Client: The target is a SnoaL-like protein from Actinomycetes: MREKLAVVDPQAAPLAGAAAPQTAFTAGQAGDAGCDRCVAELTVAGEEFDRAFAERDYDKFISFFINENATGLGADGTVGMNRDAWGRILREYFDEPTWTLHVTPIKSVVQNCVSGQILEVVRFDSADTTITFVHVTCWLRDHDRWRVVLQTEAGPLQDTEALLAQVAAQQEAAIR

The starting minibinder is: MFFFRPLFNVFFPGATEETLEEFLKLARKVRLGELDSEETREEARRLFGDNPEKFKKALRILDEIRQ

Consultant: Every structure and binding outcome here is predicted, not measured.

Client: The binder's K57 forms a salt bridge with target E96. True or false: with K57->E, the binder no longer binds as well as the starting design.

Consultant: True, it is predicted to bind less well, with no reliable pose. Reversing the charge probably turns attraction into repulsion.

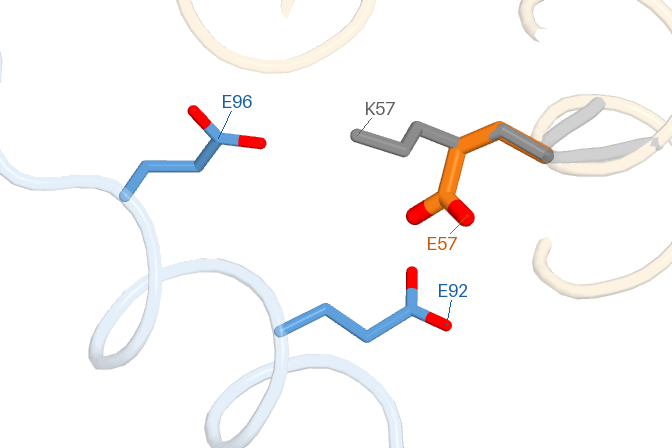
K57->E on the earlier pose near target E92 and E96, with the old side chain gray, the new orange and the target's residues blue. In every panel, a dashed line is a polar contact in that particular model; the text follows the consensus of the predictions, so the two can differ.

Client: Binder M1 contacts target F53, H135 and Q151; F2 touches target T71, G72 and W86; V10 touches target E96 and W99. Does binding get worse or better with M1->H + F2->N + V10->W?

Consultant: Worse, most likely, and no dependable pose emerges. Polar replacements may weaken the hydrophobic tip, or tryptophan may crowd its site.

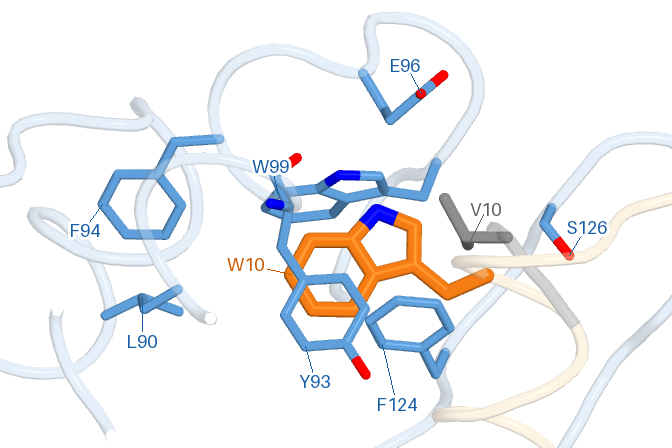
V10->W on the earlier pose, near target Y93, E96 and W99.

Client: Binder M1 lies against target F53 and H135, while R31 grazes target V79, G80 and M81. Is binding preserved, improved or reduced following M1->V + R31->Y?

Consultant: Roughly preserved in the prediction, though the pose is too uncertain to explain why. The starting design remains the running best.

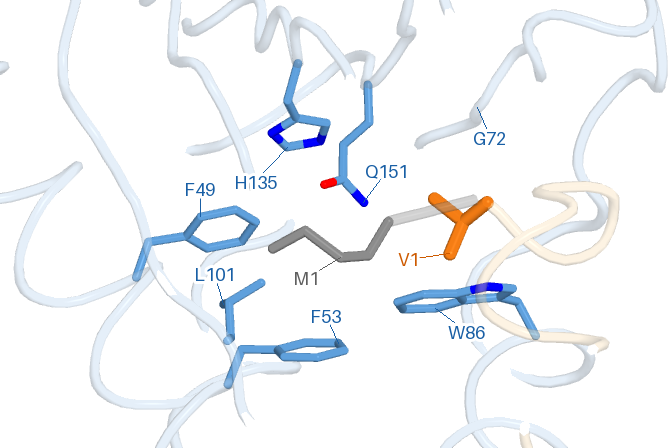
M1->V on the earlier pose, near target F53, H135 and Q151.

Client: Binder F11 rests on target I89, E92 and Y93, E64 pairs with target R88, and R31 makes only glancing contact. True or false: F11->M + R31->H + E64->D weakens binding.

Consultant: True, by prediction, and the pose is unresolved. Losing the aromatic ring or shortening the acid could matter, but neither is tested alone.

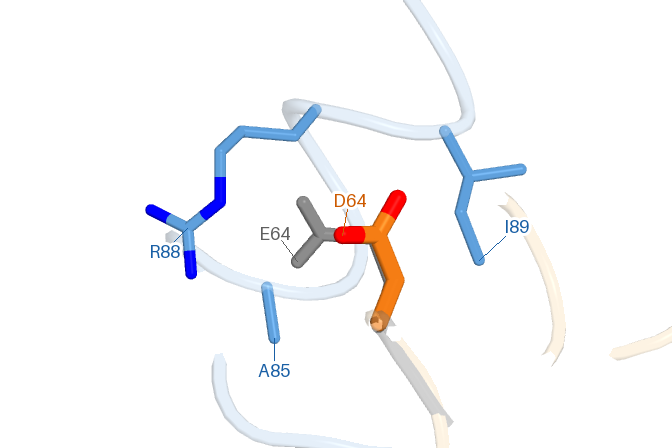
E64->D on the earlier pose, near target R88 and I89.

Client: Back to binder K57, the partner of target E96. Is binding worse or better with K57->Y?

Consultant: Worse, most likely, without a trustworthy pose. Both acidic and neutral replacements do worse, suggesting that the positive charge matters.

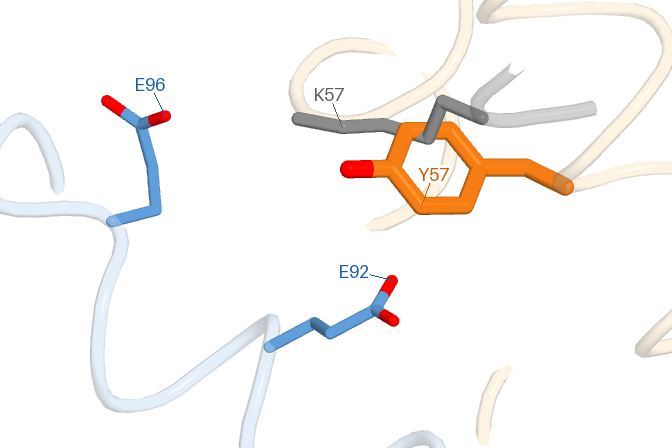
K57->Y beside target E92 and E96.

Client: Binder F11 and E64 both touch target I89, and E64 bridges to target R88. Is binding preserved, improved or reduced following F11->Y + E64->Q?

Consultant: Reduced, in the prediction, with no clear pose. Glutamine gives up the charge and tyrosine adds a hydroxyl to a hydrophobic contact; either could be responsible.

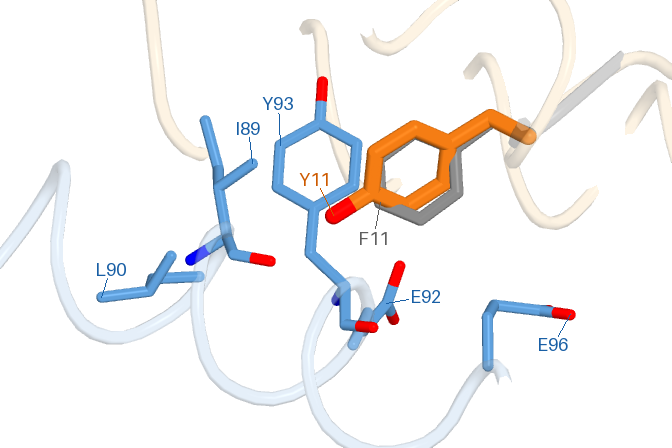
F11->Y on the earlier pose, near target I89, E92 and Y93.

Client: Binder L7, in the first helix, touches target Y93. True or false: with L7->I, the binder no longer matches the running best.

Consultant: False; predicted binding is far better, making this the running best. I7 reaches both target I89 and Y93, and binder K57 gains a salt bridge with target E92. Branching nearer the backbone probably suits this hydrophobic face of the target's helix.

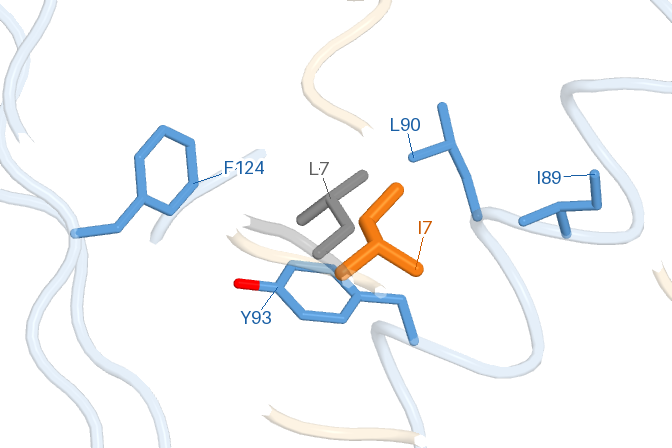
L7->I beside target I89 and Y93.

Client: Binder R31 now hydrogen-bonds to the backbone of target V79 and touches target M81. Does binding get worse or better with R31->F?

Consultant: Worse, most likely. F31 lies against both target residues, but its ring cannot make the hydrogen bond, which may explain the drop.

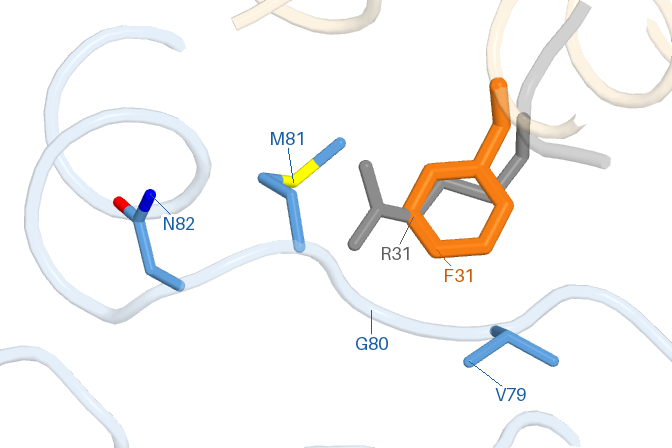
R31->F beside target V79 and M81.

Client: Binder R5 touches target I131, and I7 touches target I89 and Y93. Is binding preserved, improved or reduced following R5->Y + I7->V?

Consultant: Reduced, as modelled. Y5 still meets target I131, but V7 has no consistent contact. Valine may be too short, although this candidate doesn't isolate it.

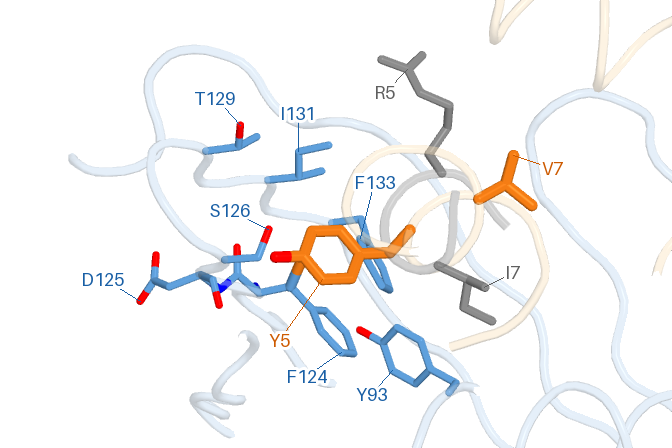
R5->Y + I7->V near target Y93, F124 and I131.

Client: Consider binder R31 again, with its hydrogen bond to target V79. True or false: R31->L binds less well than the running best.

Consultant: True; predicted binding is far worse, with no credible pose. Like phenylalanine, leucine offers the target's backbone no polar partner, a plausible cost.

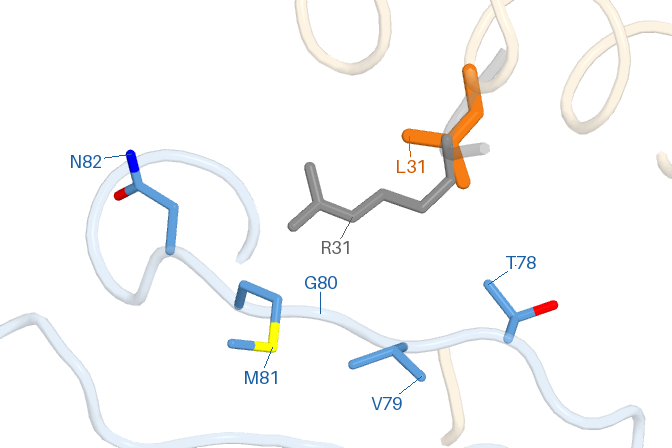
R31->L beside target V79, G80 and M81.

Client: Binder F3, in the opening loop, touches target F124, H135 and E153. Is binding worse or better with F3->Y?

Consultant: Worse, most likely. Y3 contacts target A75, D76, F133, E153 and P156, with a backbone hydrogen bond to E153, but binder M1, P6 and I7 each lose a contact. The hydroxyl may favor a ring position that unsettles its neighbors.

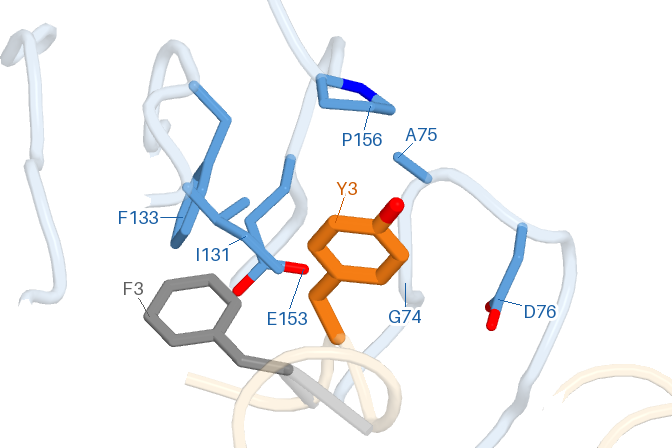
F3->Y beside target D76, F133 and E153.

Client: Binder F4 touches target T78 and M81, F11 lies along target I89, E92, Y93 and E96, and R60 pairs with target E92. Is binding preserved, improved or reduced following F4->L + F11->Y + R60->K?

Consultant: Greatly reduced, the prediction says, and the pose is uncertain. These replacements look conservative, but every candidate altering F11 has done worse, always alongside other changes.

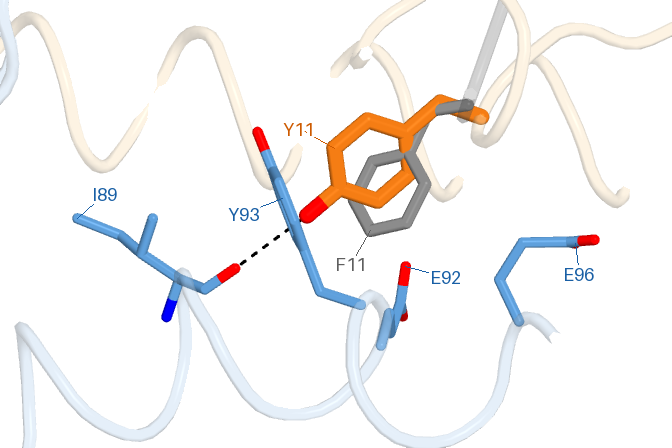
F11->Y beside target I89, E92, Y93 and E96.

Client: Binder P6 sits on target F124, I131 and F133, while N9 just brushes target T129. True or false: P6->E + N9->I binds less well than the running best.

Consultant: False; it is predicted to bind far better and becomes the running best. I9 meets target T129 and I131, while E6 keeps F124 and F133 despite approaching the like-charged E153. Binder F2 also gains target F53 and L90. Added hydrophobic contact may help, as may removing proline from the helix; their shares are unknown.

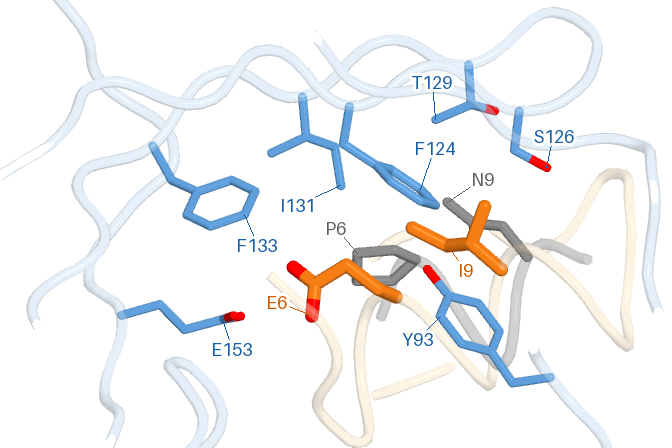
P6->E + N9->I near target F124, T129, I131 and E153.

Client: Binder I9 rests on target T129 and I131, and E17 skims target P156. Does binding get worse or better with I9->V + E17->K?

Consultant: Far worse, most likely. V9 meets target F124, S126 and I131, while K17 finds no regular partner. The pose shifts and binder M1 loses target F133 and H135, so the tip may be less well seated.

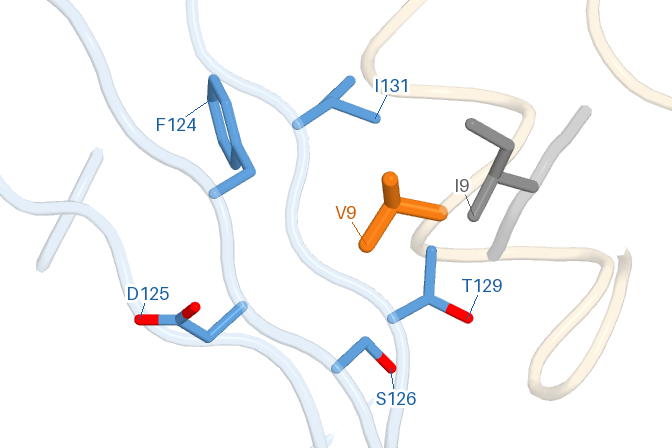
I9->V beside target F124, S126 and I131.

Client: Binder F4 touches target T78, while P13 and R31 now lack stable target contacts. Is binding preserved, improved or reduced following F4->M + P13->K + R31->S?

Consultant: Improved, by prediction, so this is the running best. M4 keeps target T78, K13 makes no lasting contact, and S31 meets target T78 and V79, hydrogen-bonding to V79's backbone. The pose shifts, moving binder F2 onto target G72, L73 and T78. A small polar residue plausibly suits that strand's edge, though serine cannot take sole credit.

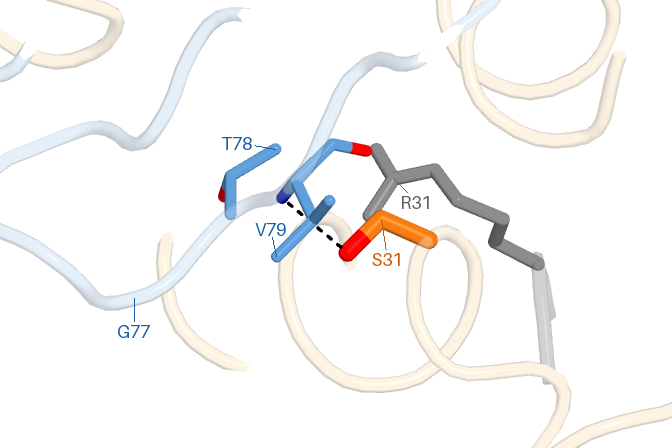
R31->S near target T78 and V79, with the old binder laid onto the new pose.

Client: Binder R5 touches target I131 and P156, and I65 touches target I89. True or false: R5->P + I65->M falls short of the running best.

Consultant: True, predicted binding is far worse. P5 holds no steady contact, M65 only grazes target T78 and I89, and binder F2 loses target T78 and V79. Losing arginine's reach and constraining the backbone may both contribute.

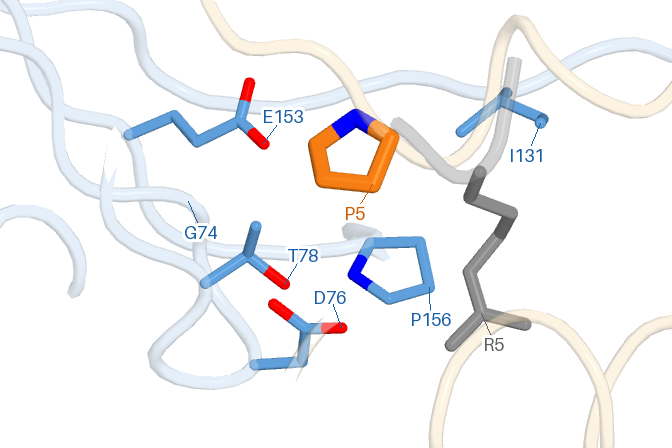
R5->P near target I131 and P156.

Client: Binder F2 nestles among target G72, L73, T78, V79, G80, W86 and Q151, and S31 hydrogen-bonds to target V79. Is binding worse or better with F2->R + S31->I?

Consultant: Far worse, most likely, with no convincing pose. Arginine probably suits that largely nonpolar site poorly, and isoleucine lacks serine's hydroxyl.

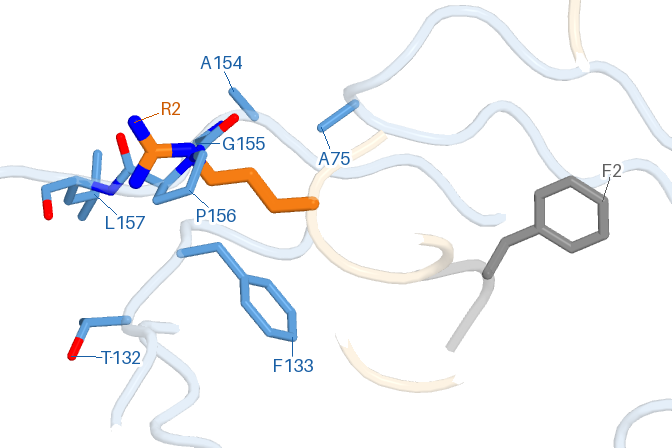
F2->R on the earlier pose, near target F133 and P156.

Client: Which design is best overall, and what does this target want?

Consultant: The best carries L7->I + P6->E + N9->I + F4->M + P13->K + R31->S. It is predicted to bind far better than the start, with a confidently modelled interface: MFFMREIFIVFFKGATEETLEEFLKLARKVSLGELDSEETREEARRLFGDNPEKFKKALRILDEIRQ

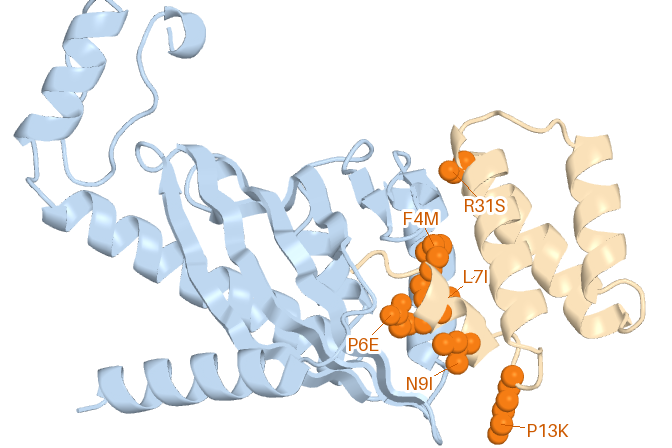
The final complex, target pale blue and binder pale orange, with side chains that differ from the start as orange spheres.

The predictions favor a hydrophobic binder tip, M1, F2 and F3, against target F53, W86, L101 and F133, with backbone hydrogen bonds to target Q151 and E153. They favor binder I7 and F11 against target I89 and Y93, with V10 beside target W99. Binder E6 and I9 help as a pair, though I9 is not among the final contacts.

Around that core, they favor positive binder K57 and R60 facing target E92, acidic E64 facing target R88, and a hydrogen-bond donor such as serine at binder 31. They disfavor removing K57's charge, adding a hydroxyl to F3, and leucine or phenylalanine at 31. On weaker evidence, from combined replacements only, they also disfavor polar residues at binder position 2, proline at 5, valine at 7 or 9, and replacing F11.